# Sequence variation in a minibinder against a Hymenobacteraceae thioredoxin

The target was a thiol-disulfide isomerase or thioredoxin from Hymenobacteraceae.

Target sequence: MTITESNDNDLRRLIFEKEKVVVKFVEEACPVCKTLAPAFARFSADPTFSDITFVRMNASENPVSSKEVKMTGTPFFAIYRNGTLVDCGIISTEAGLEELLLRLK

Starting binder sequence: SVYSLAYADIEVGDSSVYLGFWLRREPKENGIEETYYLAKVEYRKDKNGNYRLIKAREQRFSTLDEFIAAIKAL

Structure prediction before any mutation:
């Protein structure tokens, strides 16, 4: 239901404490990030993904996390299972985001 | 609480490796429990310059001595 805002100091704690985590990396000047925000919020409230913790991070303010995932552009998504990075990439469509979330299930 | 101790981003040709080092400290009844984390994330750069995730591994150690030994073995 709730999207958690996180940062370089807190993301590792979330990944350690939660079994399944999806992270959305955004920038202030990112039209696609804004276009995808409603879908990200809707998926966060979807019972299908109720076991996934949804996280948002500002990429420019969080260089450690951005470097770990080799972020090349925004919106960038990363999925973690049991503390380990499973997949990551630029995703610009609602369908692509749903596919990524299904891989975390 | 979890603390970032260090990180390294190493590139050789089309291969890239991220190393992350963390310490978790949690209060327990008998003191503070410490867990050390070593993450190794391996990427390969494709022809378009985009990174593809090859492998990610996280190791956890309960003592500093074990953690240091693992770092030396890298």
């Amino acid at each position: 239901m709730t999207i958690t805002e996180s940062n370089d100091n807190d993301l590792r704690r979330l990944i350690f404490e939660k079994e399944k985590v999806v992270v959305k990396f955004v920038e202030e000047a990112c039209p696609v990030c804004k276009t995808l925000a409603p879908a990200f919020a809707r998926f966060s409230a979807d019972p299908t993904f109720s076991d996934i913790t949804f996280v948002r991070m500002n990429a420019s303010e969080n260089p450690v996390s951005s470097k770990e995932v080799k972020m090349t552009g925004t919106p960038f998504f990363a999925i973690y299972r049991n503390g380990t990075l499973v997949d990551c990439g630029i995703i610009s469509t609602e369908a692509g985001l749903e596919e990524l979330l299904l891989r975390l299930k | 609480s979890v603390y970032s101790l260090a990180y390294a981003d190493i590139e050789v040709g089309d291969s890239s490796v991220y190393l992350g080092f963390w310490l978790r400290r949690e209060p327990k009844e008998n003191g503070i429990e410490e867990t050390y984390y070593l993450a190794k994330v391996e990427y390969r750069k494709d022809k378009n310059g985009n990174y593809r995730l090859i492998k990610a591994r996280e190791q956890r150690f309960s003592t500093l001595d074990e953690f240091i030994a693992a770092i030396k073995a890298l």

All structures and binding outcomes were computed predictions rather than measurements.

## 1. Positions 51 and 53

In the variant with binder mutations Y to Q at position 51 and L to H at position 53, predicted recognition of the target was poorer than in the starting sequence, which remained the working design. Both positions lay on strand 4, where Y51 had rested against target K70 and L53 against target L85. More polar side chains may have weakened this packing, but the variant could not be placed reliably on the target.

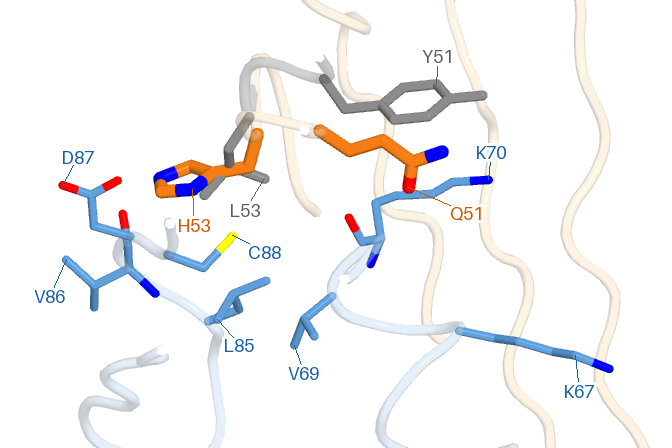
Y to Q at position 51 and L to H at position 53, overlaid on the earlier pose near target K70 and L85, with old side chains gray, new ones orange and target residues blue. The close-ups each come from a single predicted structure, whose polar contacts are dashed; the discussion ignores those that don't recur across predictions.

## 2. Positions 24 and 51

Introduced into the working design, R to D at position 24 and Y to W at position 51 produced a predicted gain in binding. On strand 2, R24 had lain against target F16, whereas D24 formed a salt bridge with target R13. W51 preserved the aromatic contact with target K70, and binder V2 and W22 gained contacts with target N9 and V64, respectively. Charge complementarity plausibly helped, although neither mutation was tested alone. Both were carried forward.

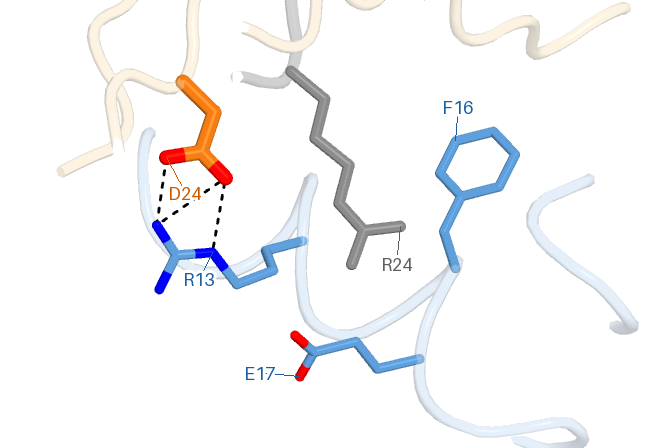
R to D at position 24, with target R13, F16 and E17.

## 3. Positions 22 and 58

Next to the working design, the variant with W to F at position 22 and E to P at position 58 was predicted to bind about equally well, and was not adopted. F22 still touched target R12 and V64 but lacked the indole NH that had bonded to the backbone of target D8. On strand 4, P58 gave up a salt bridge with target R12 while removing a negative charge near target E68, effects that may have offset each other.

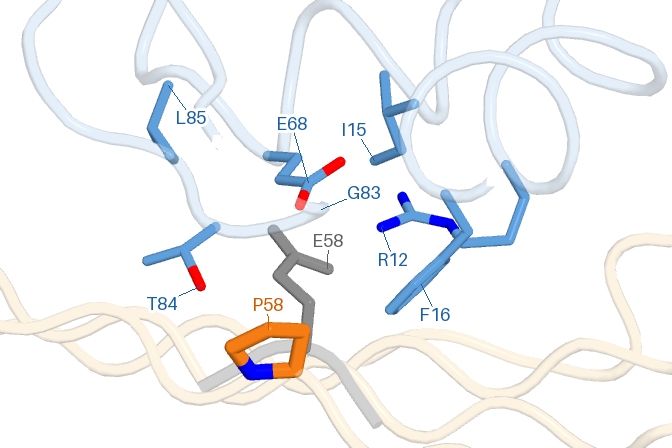
E to P at position 58, with target R12, F16, E68 and T84.

## 4. Positions 3, 18 and 41

All told, the variant with Y to I at position 3, Y to R at position 18 and V to I at position 41 was predicted to bind far more weakly. Y3 had only grazed the target, but Y18 had contacted target V64, K67 and E68, and V41 had also met that glutamate. No dependable pose emerged, so the idea that arginine was a poor substitute for a ring beside target K67 remained an inference.

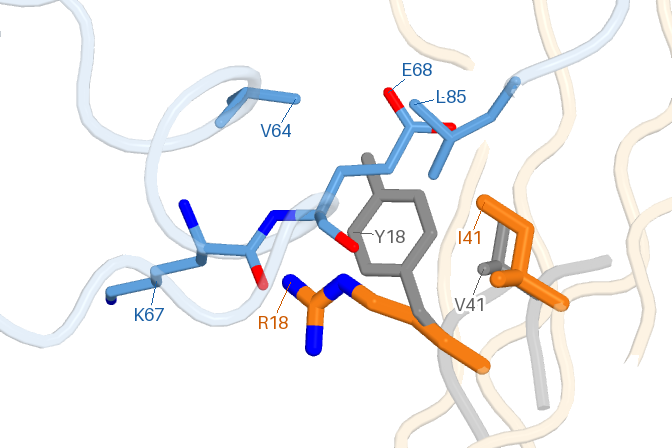
Y to R at position 18 and V to I at position 41, with target V64, K67 and E68.

## 5. Positions 22 and 37

With W to Y at position 22 and Y to W at position 37, modelled recognition was poorer than in the working design. Y22 hydrogen-bonded to target R12 instead of the D8 backbone, while W37, on strand 3, retained contact with target R12 and F16. Binder V2 and S4 lost their backbone hydrogen bonds to target N9, but the neutral third variant had lost these too, so the contacts offered no clear explanation.

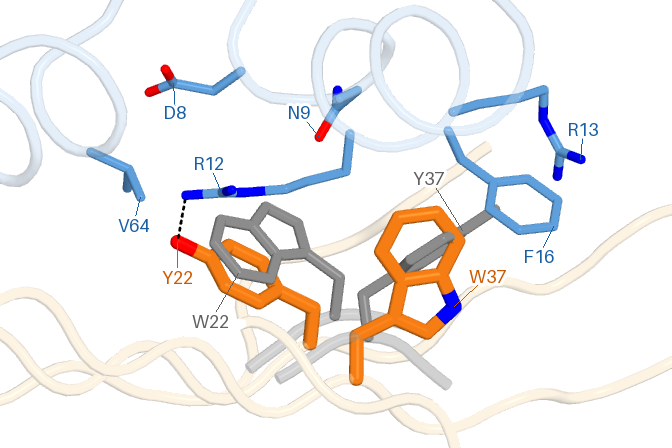
W to Y at position 22 and Y to W at position 37, with target D8, R12 and F16.

## 6. Positions 24 and 58

The mutations D to Y at position 24 and E to Y at position 58 produced essentially no net change in predicted binding. The salt bridges to target R13 and R12 disappeared. In their place, Y24 lay along target N9, R12 and R13, and Y58 reached target I15, Y80 and L85 and hydrogen-bonded to E68. Broader packing apparently compensated for the lost charge pairs, and the working design was kept.

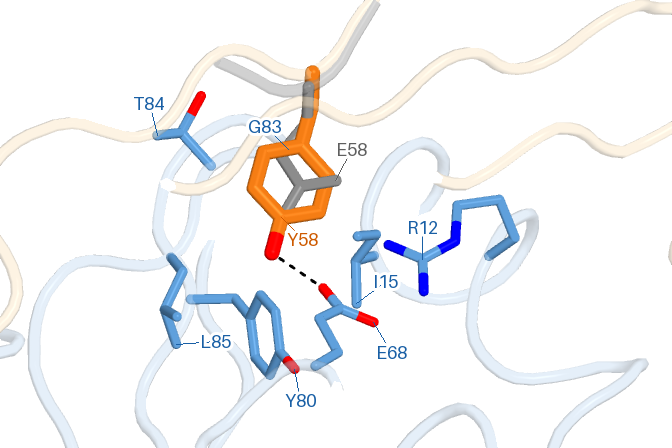
E to Y at position 58, with target I15, E68, Y80 and L85.

## 7. Positions 7 and 24

Compared with the working design, the variant with Y to T at position 7 and D to E at position 24 was expected to bind about as well. On strand 1, the smaller T7 kept contact with target V64 but no longer reached K67. E24 preserved the salt bridge to target R13, suggesting that either acidic side chain could serve there.

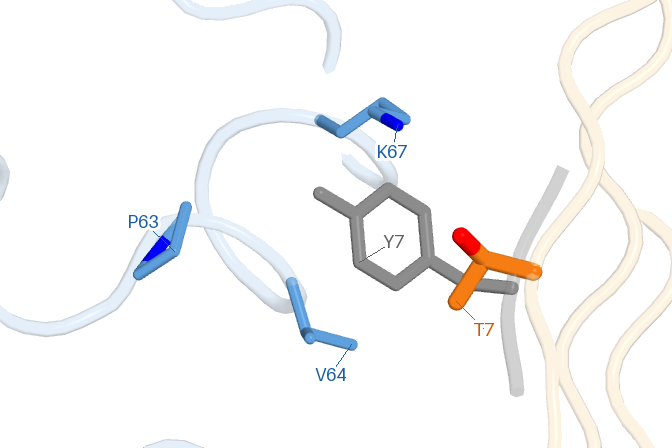
Y to T at position 7, with target P63, V64 and K67.

## 8. Positions 16 and 58

Overall, the variant with S to Q at position 16 and E to Y at position 58 was predicted to bind much as the working design did. Q16 kept the serine's hydrogen bond to target K70 and added packing against it. Y58 again exchanged the salt bridge with target R12 for wider nonpolar contact and a hydrogen bond to target E68, seemingly an even trade.

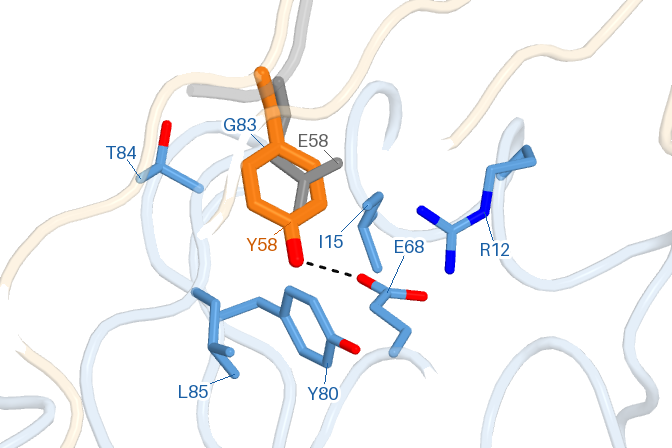
E to Y at position 58, with target R12, E68 and Y80.

## 9. Positions 9 and 53

In the variant with D to Y at position 9 and L to G at position 53, predicted recognition was far poorer. D9 had formed a salt bridge with target K70, and L53 had covered L85 and V86 on a target strand. The new pose was uncertain, but tyrosine could not supply the charge, and glycine offered no side chain and may have destabilized its own strand. Either mutation could have been responsible.

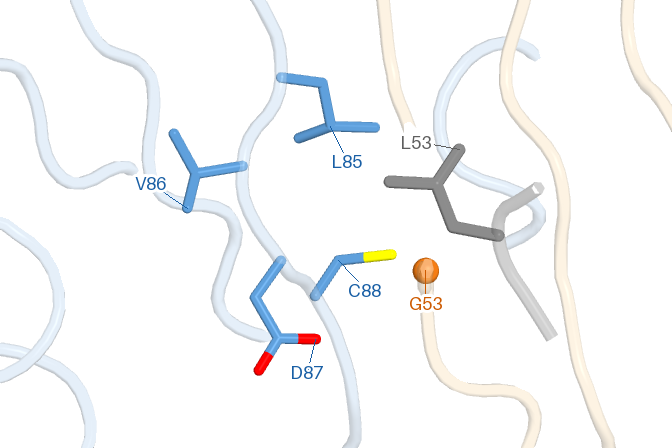
L to G at position 53, with target L85 and V86.

## 10. Positions 53 and 60

Introduced together, L to F at position 53 and R to P at position 60 produced a large loss in computed binding. F53 kept the leucine's contacts and extended to target D87, while P60 lost the arginine's steady contact with target F16. Proline, lacking a backbone NH, may have distorted strand 4 here, although it had been tolerated at position 58. Alternatively, the ring at position 53 may have fitted poorly.

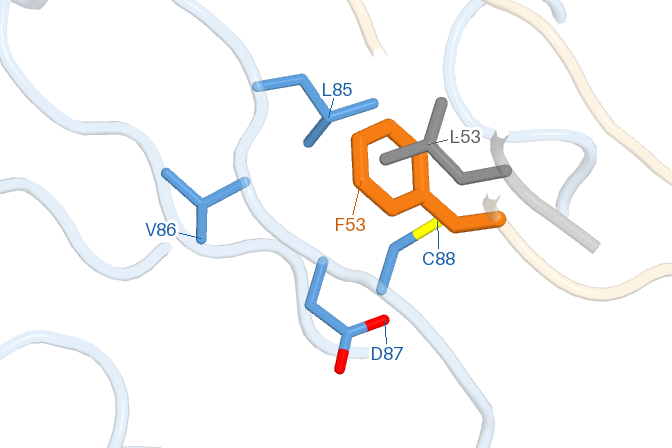
L to F at position 53, with target L85, V86 and D87.

## 11. Positions 7, 9 and 22

Next to the working design, the variant with Y to L at position 7, D to Q at position 9 and W to D at position 22 was predicted to bind about equally well. L7 maintained the tyrosine's contacts, and Q9 replaced the salt bridge to target K70 with a hydrogen bond to the target K67 backbone. D22 surrendered the tryptophan's packing but paired with target R12, which perhaps balanced the losses. None was retained.

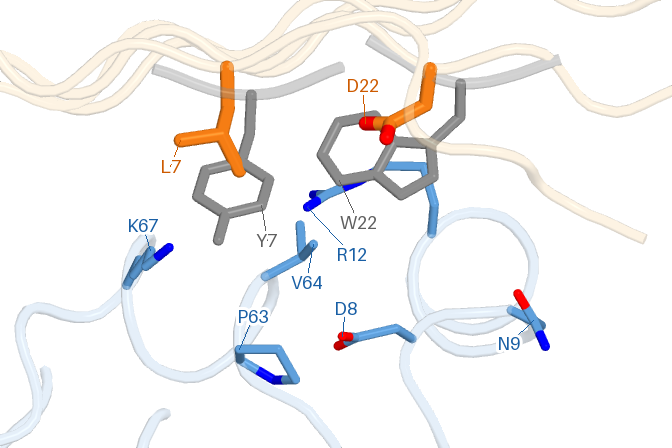
W to D at position 22 and Y to L at position 7, with target R12, V64 and K67.

## 12. Positions 39 and 59

All told, the variant with A to L at position 39 and Q to I at position 59 was modelled as binding more weakly. Both original residues had been marginal to the interface. L39 now pressed against target E68, and I59 made no consistent contact where glutamine had brushed target F16. Added bulk may have shifted the sheet, since strand 1 lost contacts with target N9 and V64.

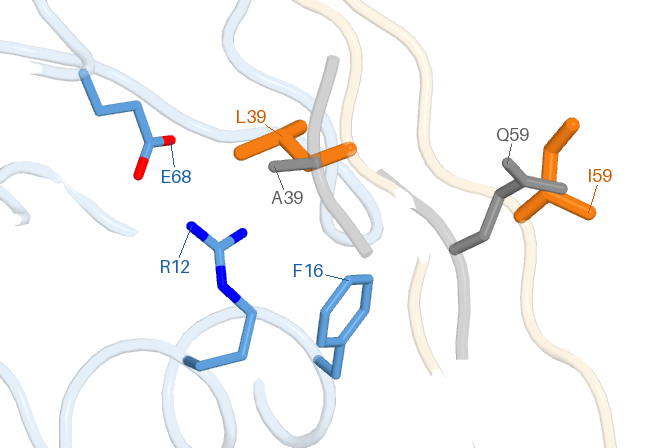
A to L at position 39 and Q to I at position 59, with target R12, F16 and E68.

## 13. Positions 7 and 60

With Y to N at position 7 and R to G at position 60, predicted recognition was roughly equal to that of the working design. N7 retained contact with target V64 but not K67, and G60 scarcely reached target F16. Neither large side chain therefore seemed essential, and the missing arginine alone was unlikely to explain the tenth variant.

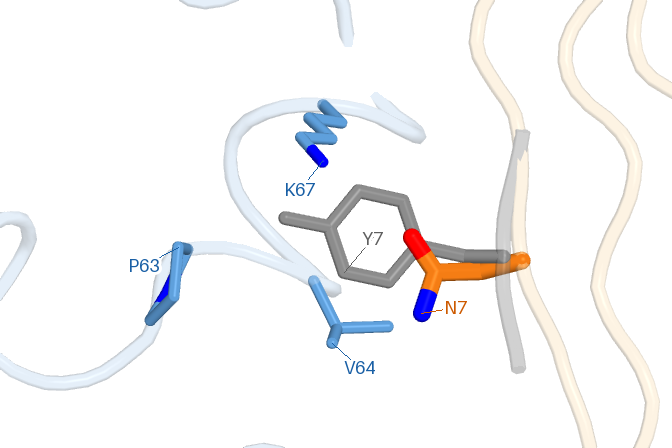
Y to N at position 7, with target P63, V64 and K67.

## 14. Positions 4 and 18

Introduced into the working design, S to V at position 4 and Y to F at position 18 produced a gain in predicted binding. V4 kept the backbone hydrogen bond to target N9 and added packing against target D8 and V64. F18 exchanged a hydrogen bond to the target V64 backbone for nonpolar contact with that residue, while staying against target K67 and E68. Better hydrophobic coverage of this helix was a likely cause, and both mutations were carried forward.

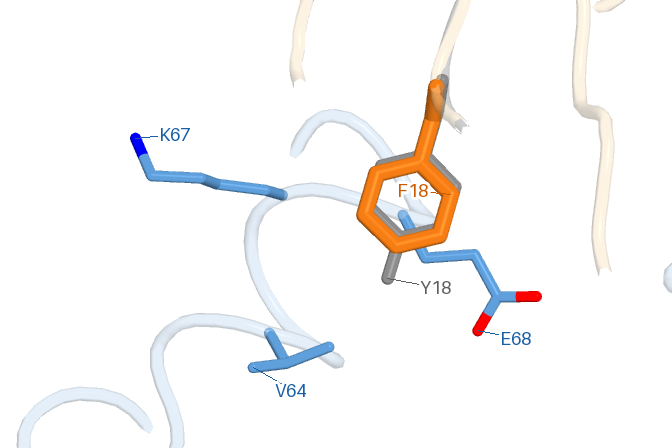
Y to F at position 18, with target V64, K67 and E68.

## 15. Positions 4 and 58

Against the new working design, the variant with V to Q at position 4 and E to W at position 58 was predicted to bind far worse. Q4 still touched target V64 but lost target D8 and N9. W58 reached target I15 but gave up target T84 and the R12 salt bridge. That bridge had been dispensable before, so the loss of valine or the bulk of tryptophan seemed the likelier cause.

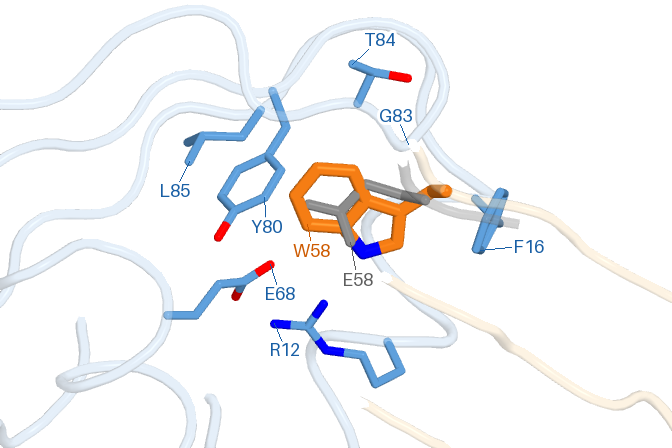
E to W at position 58, with target R12, F16, G83 and T84.

## 16. Positions 11 and 60

On balance, the variant with E to K at position 11 and R to L at position 60 was computed to bind much like the working design, which was kept. L60 took over the contact with target F16. K11 replaced a salt bridge to target K70 with a nearby like charge, suggesting that this pairing contributed little, unless the leucine masked its loss.

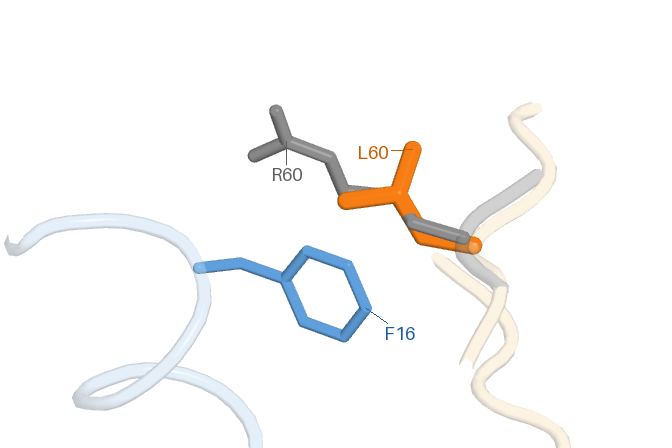
R to L at position 60, with target F16.

## 17. Positions 26 and 58

In the variant with E to D at position 26 and E to R at position 58, predicted recognition was poorer. The shorter D26, on strand 2, no longer formed a salt bridge with target R13. R58 paired with target E68 but brought positive charge close to target R12, reversing the glutamate's attraction and repulsion. Either change could have worsened the match to the target's adjacent arginines.

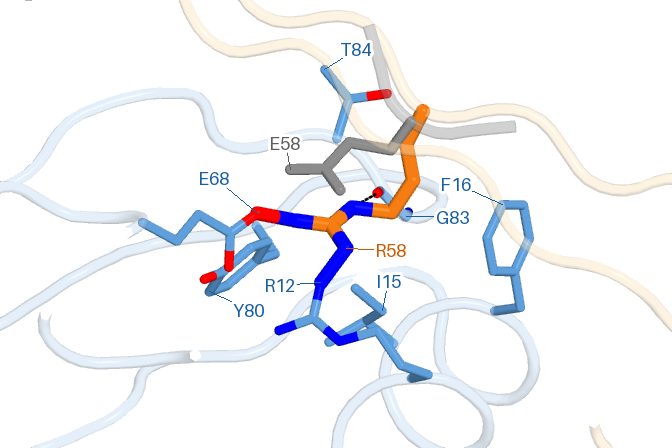
E to R at position 58, with target R12, F16 and E68.

## 18. Positions 27, 43 and 58

Together, P to E at position 27, Y to W at position 43 and E to A at position 58 produced a predicted gain in binding. Position 27 had no stable target contact before or after. On strand 3, W43 lost the tyrosine's hydrogen bond to the target E68 backbone, but kept target V69 and K70 and extended to L85 and C88. A58 still met target F16 and T84 without placing a charge between target R12 and E68. Wider packing and relief of repulsion may both have contributed, and all three mutations were carried forward.

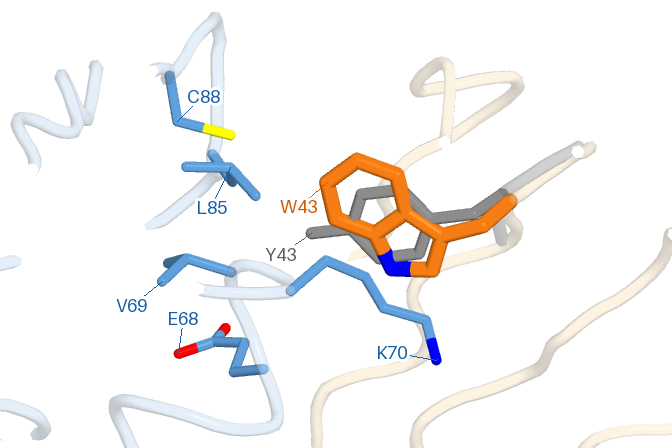
Y to W at position 43, with target V69, K70, L85 and C88.

## 19. Positions 3, 7 and 37

Next to the working design, the variant with Y to E at position 3, Y to A at position 7 and Y to R at position 37 was predicted to bind far worse. Position 3 remained peripheral, and A7 lost target K67, as tolerated mutations there had done. R37 still touched target R12 and F16 but lay near target R13, whose salt bridge with binder E26 disappeared. Repulsion was a plausible cause, though it was not isolated.

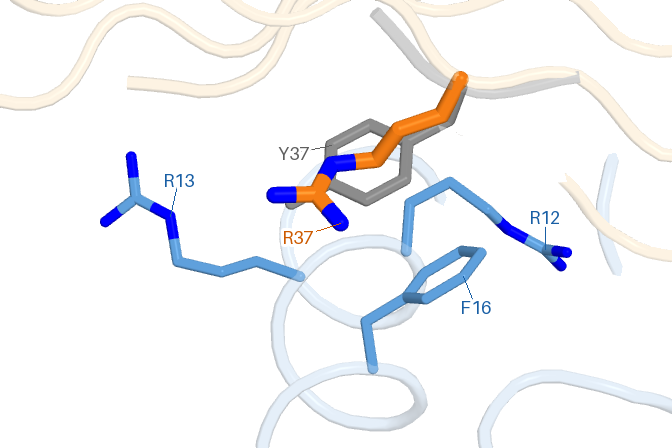
Y to R at position 37, with target R12, R13 and F16.

## The final design and the target's preferences

The eighteenth variant was the best overall, with a confidently modelled interface and far better predicted binding than the start. It combined the mutations of variants 2, 14 and 18.

Final binder sequence: SVYVLAYADIEVGDSSVFLGFWLDREEKENGIEETYYLAKVEWRKDKNGNWRLIKARAQRFSTLDEFIAAIKAL

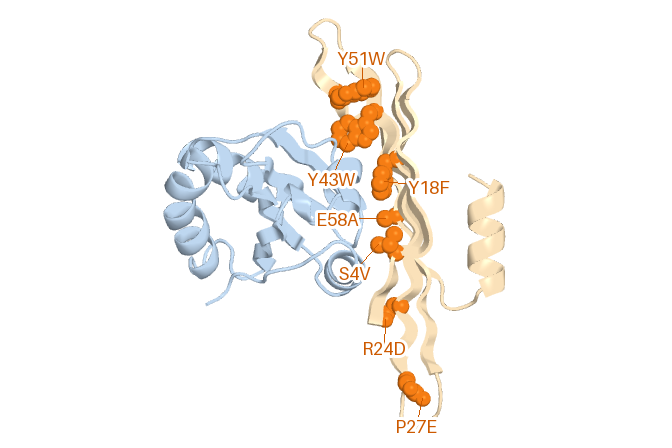
The final complex, with the target pale blue, the binder pale orange and side chains that differ from the start as orange spheres.

The predictions favored a sheet that covered the target's nonpolar surfaces: binder V4 and F18 over target V64, W43 between target V69 and L85, and L53 and A56 against target L85. Around this core, they favored acidic residues at binder positions 24 and 26 facing target R13, with the reach of glutamate at 26, and binder W22 and Y37 against target R12. Target K70 was met by the charge of binder D9, the hydroxyl of S16 and the ring of W51. Alanine sufficed at position 58, while positions 7, 11 and 60 appeared more permissive.

The predictions disfavored variants with arginine at positions 18, 37 or 58, a replacement for L53, glutamine at 4, leucine at 39, tryptophan at 58 or proline at 60. Because mutations always came in combination, each preference remained an inference, but together they pointed to close hydrophobic packing with no added positive charge near target R12 and R13.